# Reading a minibinder interface on the bacterial S23 ribosomal protein

The surface in play is a helical face of the bacterial S23 ribosomal protein, where exposed hydrophobic side chains mix with serines and charged residues. A 75-residue minibinder covers it, mainly with its second and third helices. All structures and outcomes here are computed, so even a convincing binding effect is a prediction and has not been measured.

Target sequence: MGYRGFRDLKVYQLSYRLFLEIFDLTKNFPKEELYSLTDQIRRSSRSVPANIAEAWRKRKYPKSFVSKLIDLLSEESETEVWLDYSKDLNYKTKEKYKYFIQKYDEVARMLSSMIENPQKFCY

Starting binder: NRKEKILKIVEFLKKRFKKSGKKSTKSFYLKVIYNFVKSGDPDSSDLKSILVILRRLARRAGLGDDPEFIKLFRQ

Structure prediction before any mutation:
Amino acid sequence: MGYRGFRDLKVYQLSYRLFLEIFDLTKNFPKEELYSLTDQIRRSSRSVPANIAEAWRKRKYPKSFVSKLIDLLSEESETEVWLDYSKDLNYKTKEKYKYFIQKYDEVARMLSSMIENPQKFCY
Amino acid sequence: NRKEKILKIVEFLKKRFKKSGKKSTKSFYLKVIYNFVKSGDPDSSDLKSILVILRRLARRAGLGDDPEFIKLFRQ
């Protein structure tokens, strides 16, 4: 059985779960960050699964598919930067930081594999 | 041109990551970016996104202030 839709992609499932966990994490950030770091990390983490859904719709066009996956890597990398900031500001434990970085590295690895072999998804 | 700039930055980062002894998702990532830029027909938007990614990688690796990186990135 192949992929029935983008929701069957492991990268979608993981990034979706991570967006929910980021939302939950940032509830404890100081209120002065609401329109800065909190807003930024929430935006970038949500953009990852949303862009996977958009990339899936472009599978007939391998160049467009890969271009969207590059955008996903950019959003993933931005989210990691915001995680670095939240760690340096002591908004979360080092254990939480290591967890999120490890999981976003998994997302980046899956995206990179898709970029390297788009023919597995394109038709 | 921007493609040549990106390829030089990728080579710089690959050398520094190899010298540090780190084998990571970042090495595979850099290889995939290199191949895409060299052979994949990237457009202007792709190249801008890749430059952003590479700058972030360098900074996170402590290379943001490296003189060779700064020279490559600013050209």

At the outset, binder helix 2 lies against target V66, I70 and L73 and against the stretch from D105 to E116. Helix 3 follows the target from S67 to D84. Each candidate is built on and compared with the best design so far, which I call the template. Mutations are always in the binder.

## 1. V32→K + R60→H

This candidate is far inferior by the score and yields no reliable bound structure. In the template, binder V32 nestles against target S112, I115 and E116, while R60 forms salt bridges with target E80 and D84. Lysine may be too long and charged for the valine's spot, and histidine is shorter than arginine and mostly neutral. Either could be responsible, and both are dropped.

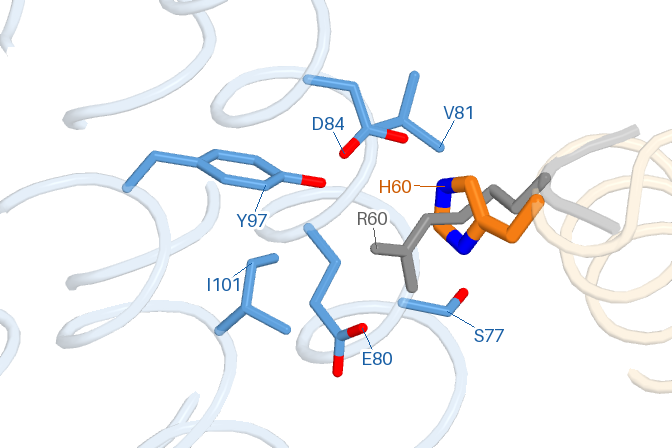
R60→H laid onto the template's pose near target E80, V81 and D84, with the old side chain gray, the new one orange and target residues blue. Each close-up shows one of several predicted models, with close polar atoms joined by dashes; a bond that most other predictions lack is treated as absent in the text.

## 2. D46→G

Predicted affinity falls. Binder D46, in helix 3, rests on target S67 and hydrogen-bonds to it, whereas glycine only grazes target I70. Hydrogen bonds from binder T25 to target R109 and from binder R56 to target S77 also go. Losing the side chain probably removes an anchor, and glycine may loosen the helix too. The aspartate stays.

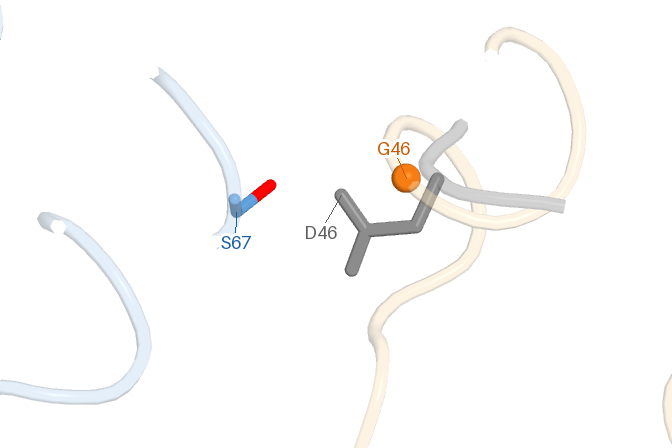
D46→G beside target S67.

## 3. Y29→A

The score is essentially unchanged. Binder Y29, in helix 2, leans on target L73, while alanine just brushes target S112. A salt bridge appears between binder K31 and target E116. The ring seems to contribute little, or its loss is offset by that new pair. The template stays as it is.

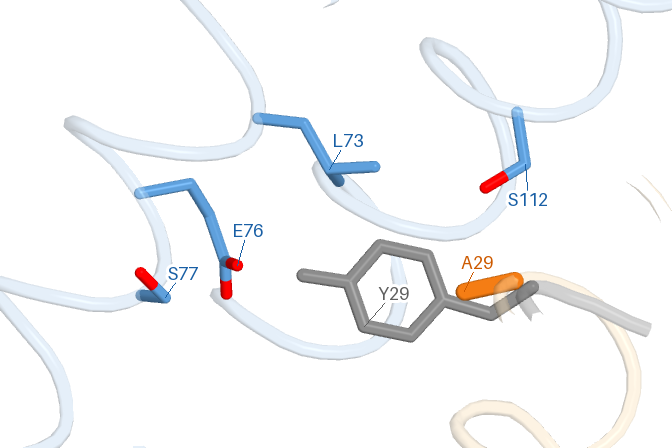
Y29→A with target L73, E76, S77 and S112.

## 4. D46→S + I53→V

The modelled interaction gets much weaker. Serine at binder 46 keeps the hydrogen bond to target S67 but not the packing. Valine at 53, one carbon smaller than isoleucine, still meets target L73 but no longer S74.

Binder R56 picks up target E80, but binder K26 loses its salt bridges to target E80 and D105, and binder D41 its bridge to target K63. Shortening two helix 3 side chains may change how the whole binder sits. Neither mutation is kept.

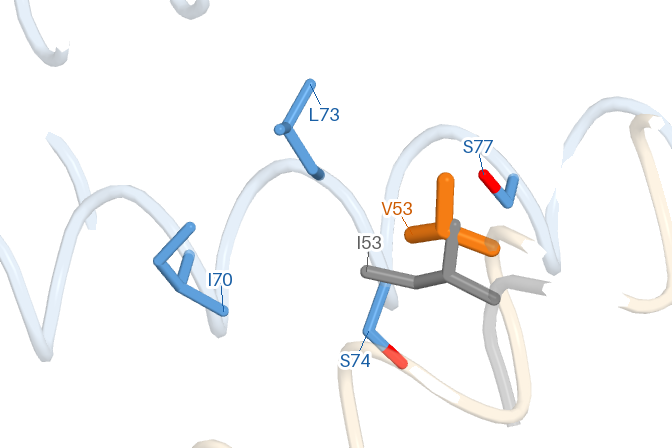
I53→V among target I70, L73, S74 and S77.

## 5. F36→Y + V52→R

This is a better predicted binder, and it becomes the template. Tyrosine at binder 36, in helix 2, covers target V66 and I70 just as phenylalanine does. Arginine at 52, in helix 3, makes only glancing contact with target S74, like the valine before it. Binder D46 gains packing against target I70.

A positive charge might suit the nearby target acids D71 and E78, but no salt bridge shows this, and the credit belongs to the pair.

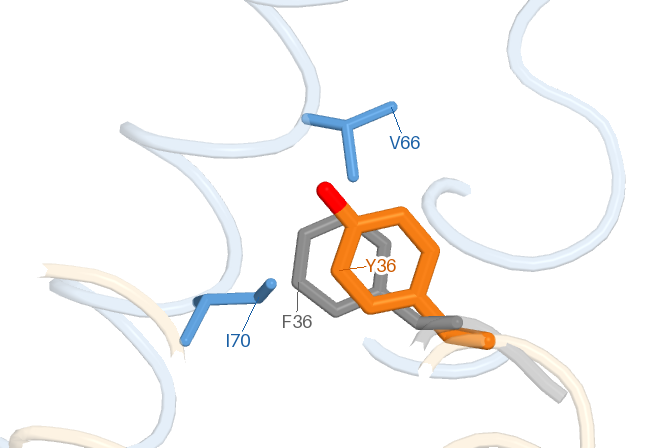
F36→Y against target V66 and I70.

## 6. K23→S + Y29→A

Predicted affinity rises. Binder position 23 is in a loop and has no lasting target contact with either side chain. Binder Y29, which in this template rests on target A108, becomes an alanine that skims target S112, and neighboring F28 gains contact with target E116.

Removing the ring may let helix 2 settle differently. However, Y29→A alone is neutral in candidate 3, so the gain may depend on the serine or on the updated template. Both mutations carry forward.

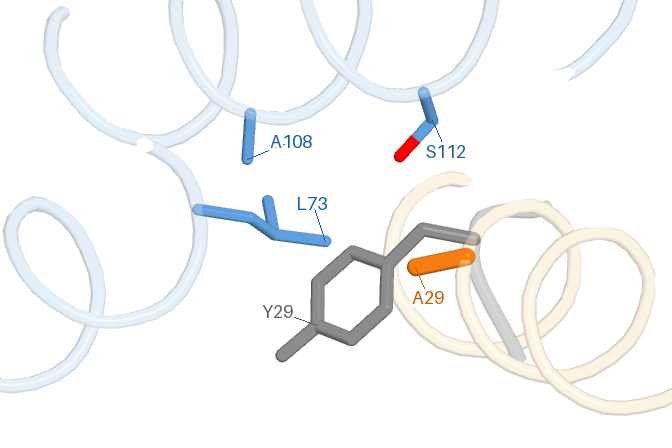
Y29→A with target L73, A108 and S112.

## 7. K31→R + R60→Q

The pair is predicted to destabilize the complex severely. Binder 31 keeps its salt bridge to target E116 as arginine. At 60, glutamine hydrogen-bonds to target E80 and D84, but gives up arginine's salt bridges to them and its packing across E80, V81 and D84. The visible loss is at 60, although an effect of the bulkier head group at 31 cannot be excluded. The template is retained.

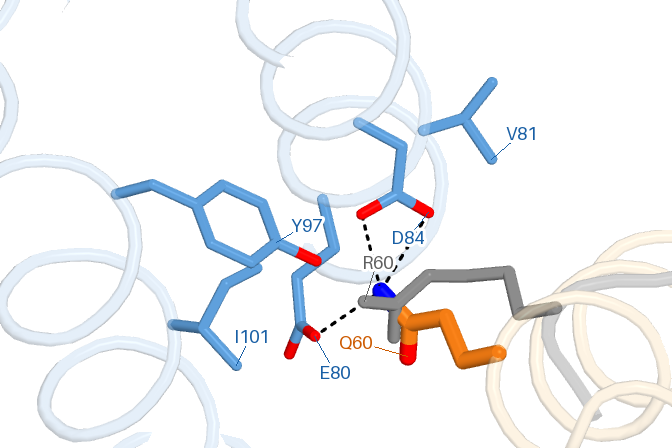
R60→Q facing target E80, V81, D84, Y97 and I101.

## 8. R56→N

By the score, this candidate is superior, so it takes over as the template. Binder R56, in helix 3, hydrogen-bonds to target S74 and S77, packs along S77, E78 and V81, and forms a salt bridge with E78. Asparagine keeps just the S77 hydrogen bond and the packing on S77 and V81. Binder D41 also gains packing against target K63.

A contact tally would point the other way. My inference is that a compact polar side chain fits here without the cost of immobilizing and desolvating a long, charged one.

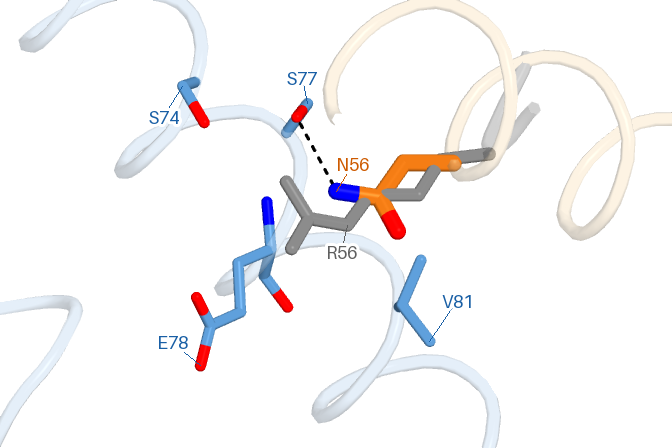
R56→N beside target S74, S77, E78 and V81.

## 9. R52→W + N56→Q

Predicted affinity falls sharply. Binder R52, which in this template hydrogen-bonds to target S74, becomes a tryptophan lying on target S77 and E78. Glutamine at 56 holds on to target V81 but loses S77. Binder T25 also loses its hydrogen bonds to target D105 and R109.

A large ring and a longer amide one helical turn apart may crowd this polar patch, trading hydrogen bonds for poorly matched packing. Both are discarded.

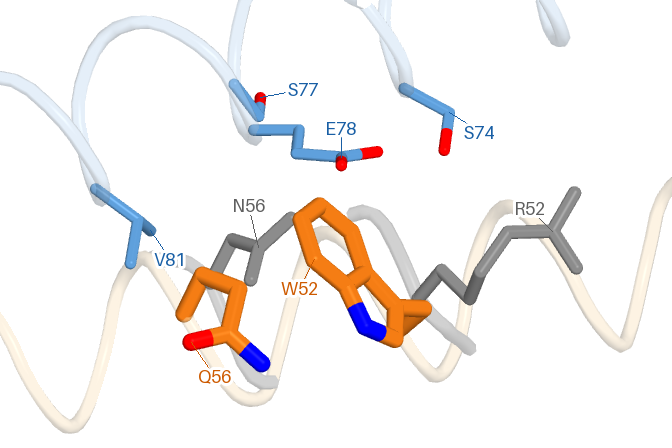
R52→W + N56→Q over target S74, S77, E78 and V81.

## 10. P42→A

The modelled interaction is about as strong as before. Binder 42 lies in the loop between helices 2 and 3 and makes no stable target contact in either form. Adjacent D41 loses its packing and salt bridge with target K63, perhaps because the loop is less rigid, and the T25 hydrogen bond to target D105 disappears. Those contacts look dispensable. Proline remains.

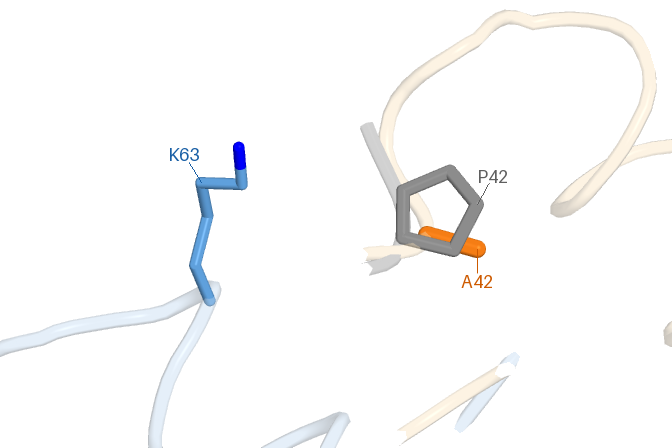
P42→A near target K63.

## 11. A29→V + D41→N

This is neither a better nor a poorer predicted binder. Valine at binder 29 only brushes target L73, A108 and S112. Asparagine at 41 preserves the backbone hydrogen bond with target K63 but loses the packing and salt bridge.

Binder F28 gains target R109, while T25 loosens from target D105 and A108, and K26 from target E80. The charge at 41 again seems optional, and the template is unchanged.

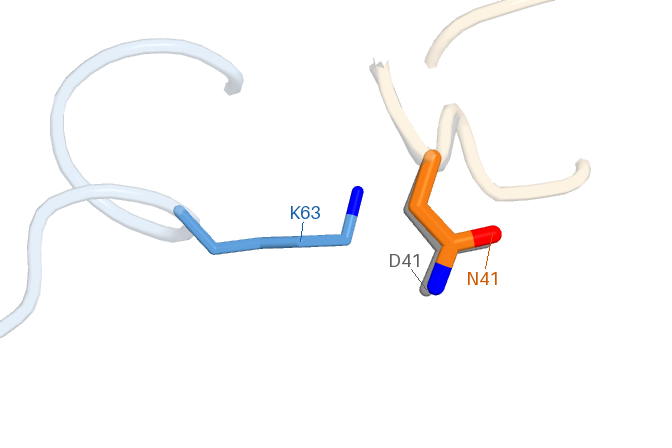
D41→N next to target K63.

## 12. K26→N

Predicted affinity holds steady. Binder K26, early in helix 2, bridges target E80 and D105, whereas asparagine makes no persistent contact. The T25 hydrogen bond to target D105 goes too. Salt bridges exposed to water often yield little net energy, which may be the case here. With no gain, lysine stays.

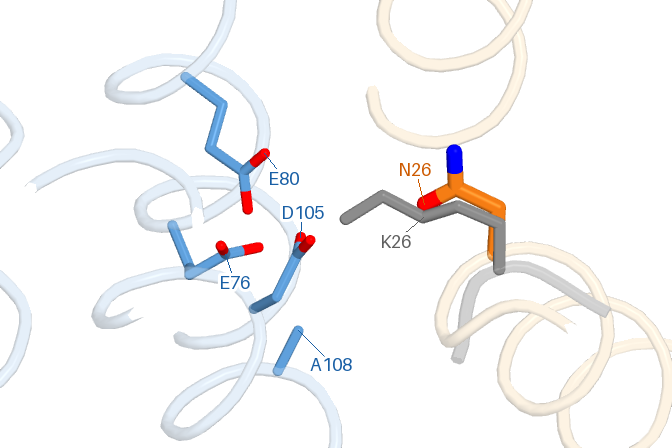
K26→N with target E76, E80, D105 and A108.

## 13. S24→G

The score barely moves. Binder S24, at the start of helix 2, hydrogen-bonds to target R109, and glycine loses that link. The T25 bond to target D105 and the D41 packing on target K63 also lapse. The serine's bond appears to add little, and the mutation is not adopted.

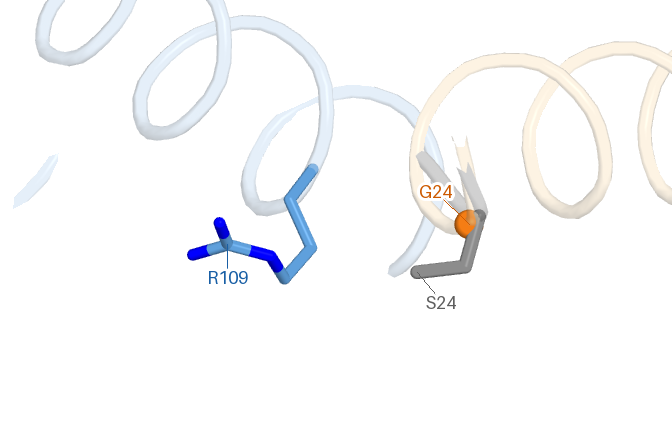
S24→G beside target R109.

## 14. V10→I

The complex is predicted to be about equally stable. Binder 10 is in helix 1, and neither valine nor isoleucine engages the target. Binder D41 again loses its packing on target K63. That contact comes and goes with unrelated mutations, so I would read little into it. The template keeps valine.

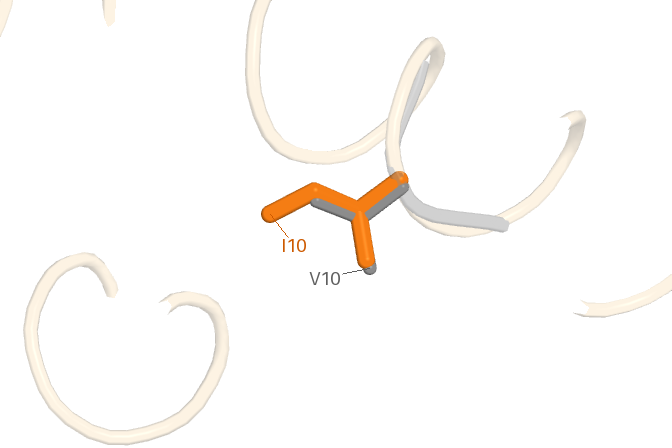
V10→I, with no target residue close enough to be drawn.

## 15. S24→E

There is no real change in predicted affinity. Glutamate could in principle pair with target R109, but it hardly reaches it, and the serine's hydrogen bond is lost, as is binder D41's packing on target K63. An opposite charge nearby does not guarantee a salt bridge. Serine remains.

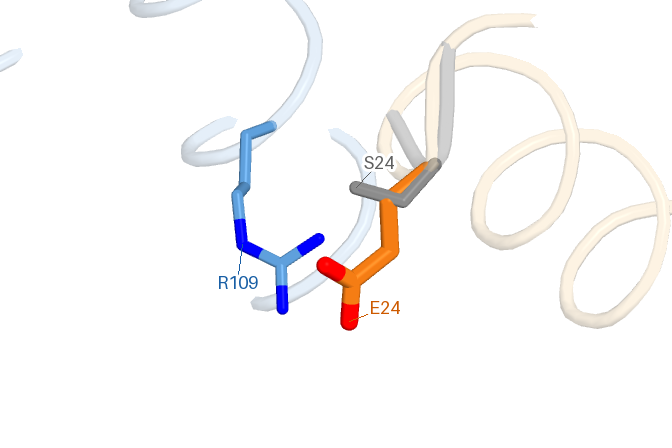
S24→E near target R109.

## 16. K26→N + F28→K

This candidate is level with the template by the score and does not replace it. Asparagine at binder 26 again gives up target E80 and D105. Binder F28, in helix 2, spreads over target S112, S113 and E116, while lysine packs on S112 and forms a salt bridge with E116. The T25 bond to target D105 and D41 packing on target K63 drop out.

Since K26→N is neutral alone, lysine looks like an even trade at 28, its charge perhaps making up for the ring.

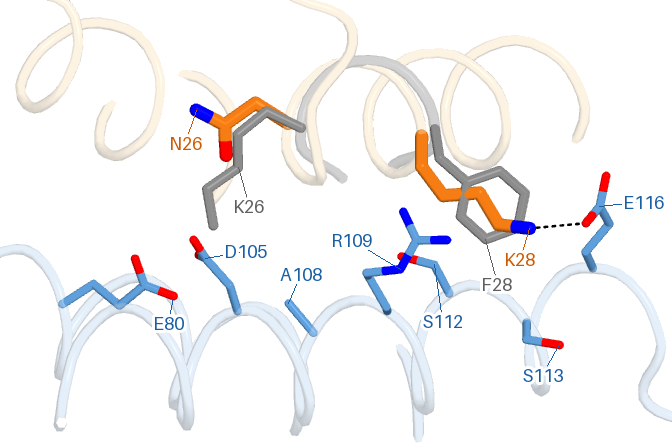
K26→N + F28→K with target E80, D105, S112, S113 and E116.

## 17. F28→H + D46→R

This is a far poorer predicted binder, with no dependable pose from which to read new contacts. Histidine replaces the ring covering target S112, S113 and E116, and a long cation replaces the short acid on target S67.

I suspect position 46, since glycine there also costs predicted affinity and arginine could clash or repel nearby target K63. Histidine at 28 is not tested alone, though. Both are dropped.

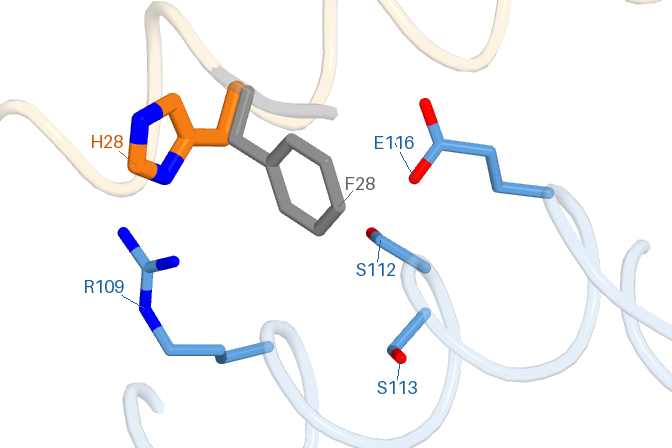
F28→H laid onto the template's pose, near target R109, S112, S113 and E116.

## 18. R2→V

The modelled interaction is effectively the same. Binder 2, at the beginning of helix 1, has no regular target contact as arginine or valine. Binder I50 loses its packing on target I70, an indirect change with no evident cost. The template stands.

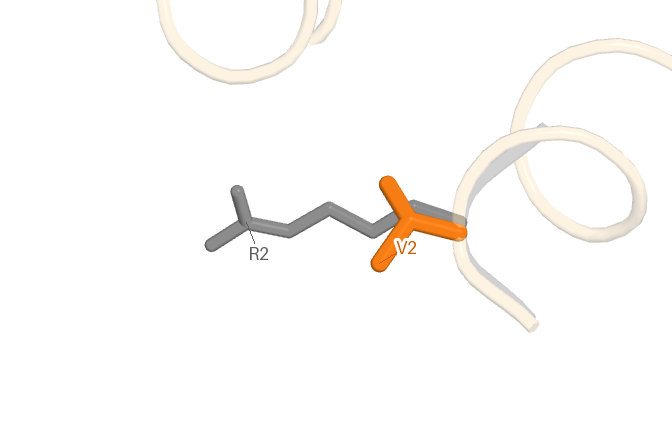
R2→V, with no target residue near enough to be shown.

## 19. T25→N + R60→H

Predicted affinity stays roughly where it is, so the pair is not taken up. Asparagine at binder 25 maintains threonine's hydrogen bonds and packing with target D105 and R109, but loses A108. Histidine at 60 gives up the salt bridges to target E80 and D84, the packing on E80 and V81, and a hydrogen bond to Y97. It instead hydrogen-bonds to D84 and packs on D84 and I101. Binder F28 gains target R109, and D41 loses its packing on target K63.

Histidine's tolerance here points toward V32→K in candidate 1, though the templates differ. It also means lost salt bridges alone may not explain candidate 7.

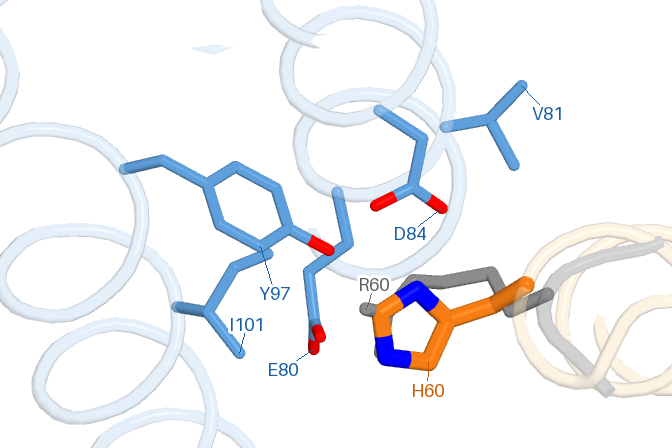
R60→H with target E80, V81, D84, Y97 and I101.

## The resulting design and what the target wants

The best design is candidate 8, which carries K23→S + Y29→A + F36→Y + V52→R + R56→N. It is far superior to the starting binder by the score, and its interface is predicted with confidence.

Final binder: NRKEKILKIVEFLKKRFKKSGKSSTKSFALKVIYNYVKSGDPDSSDLKSILRILRNLARRAGLGDDPEFIKLFRQ

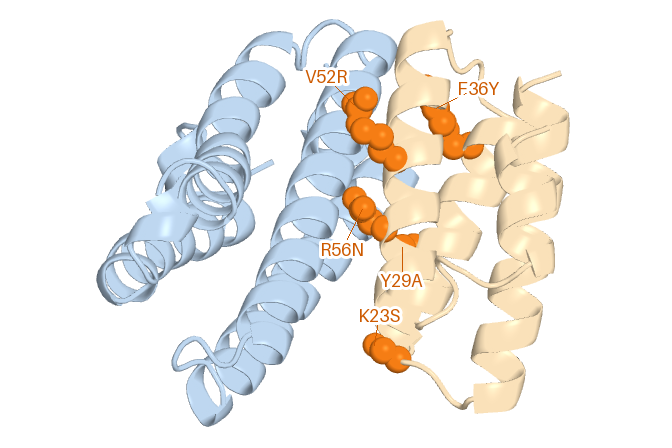
The whole final complex, with the target pale blue, the binder pale orange and side chains that differ from the start as orange spheres.

The predictions favor keeping hydrophobic coverage: binder V32 against target S112, I115 and E116, an aromatic ring at 36 over target V66 and I70, and I53 on target L73 and S74. This rests on contacts and paired mutations. Position 29 needs no bulk.

Along helix 3, they favor polar side chains of suitable reach: aspartate at 46 for target S67, arginine at 52 near target S74 and, best supported by a single mutation, asparagine at 56 for target S77 and V81. Arginine at 60 complements target E80 and D84, although histidine is tolerated alongside T25→N.

Binder positions 24, 26, 41 and 42 look forgiving, as do 2 and 10 in helix 1, and 28 accepts lysine. The predictions argue against glycine at 46 and, less directly, against other replacements there, lysine at 32, valine at 53, and the pairs R52→W + N56→Q and K31→R + R60→Q. Overall, they favor side chains that fit this surface closely over the longest possible list of salt bridges.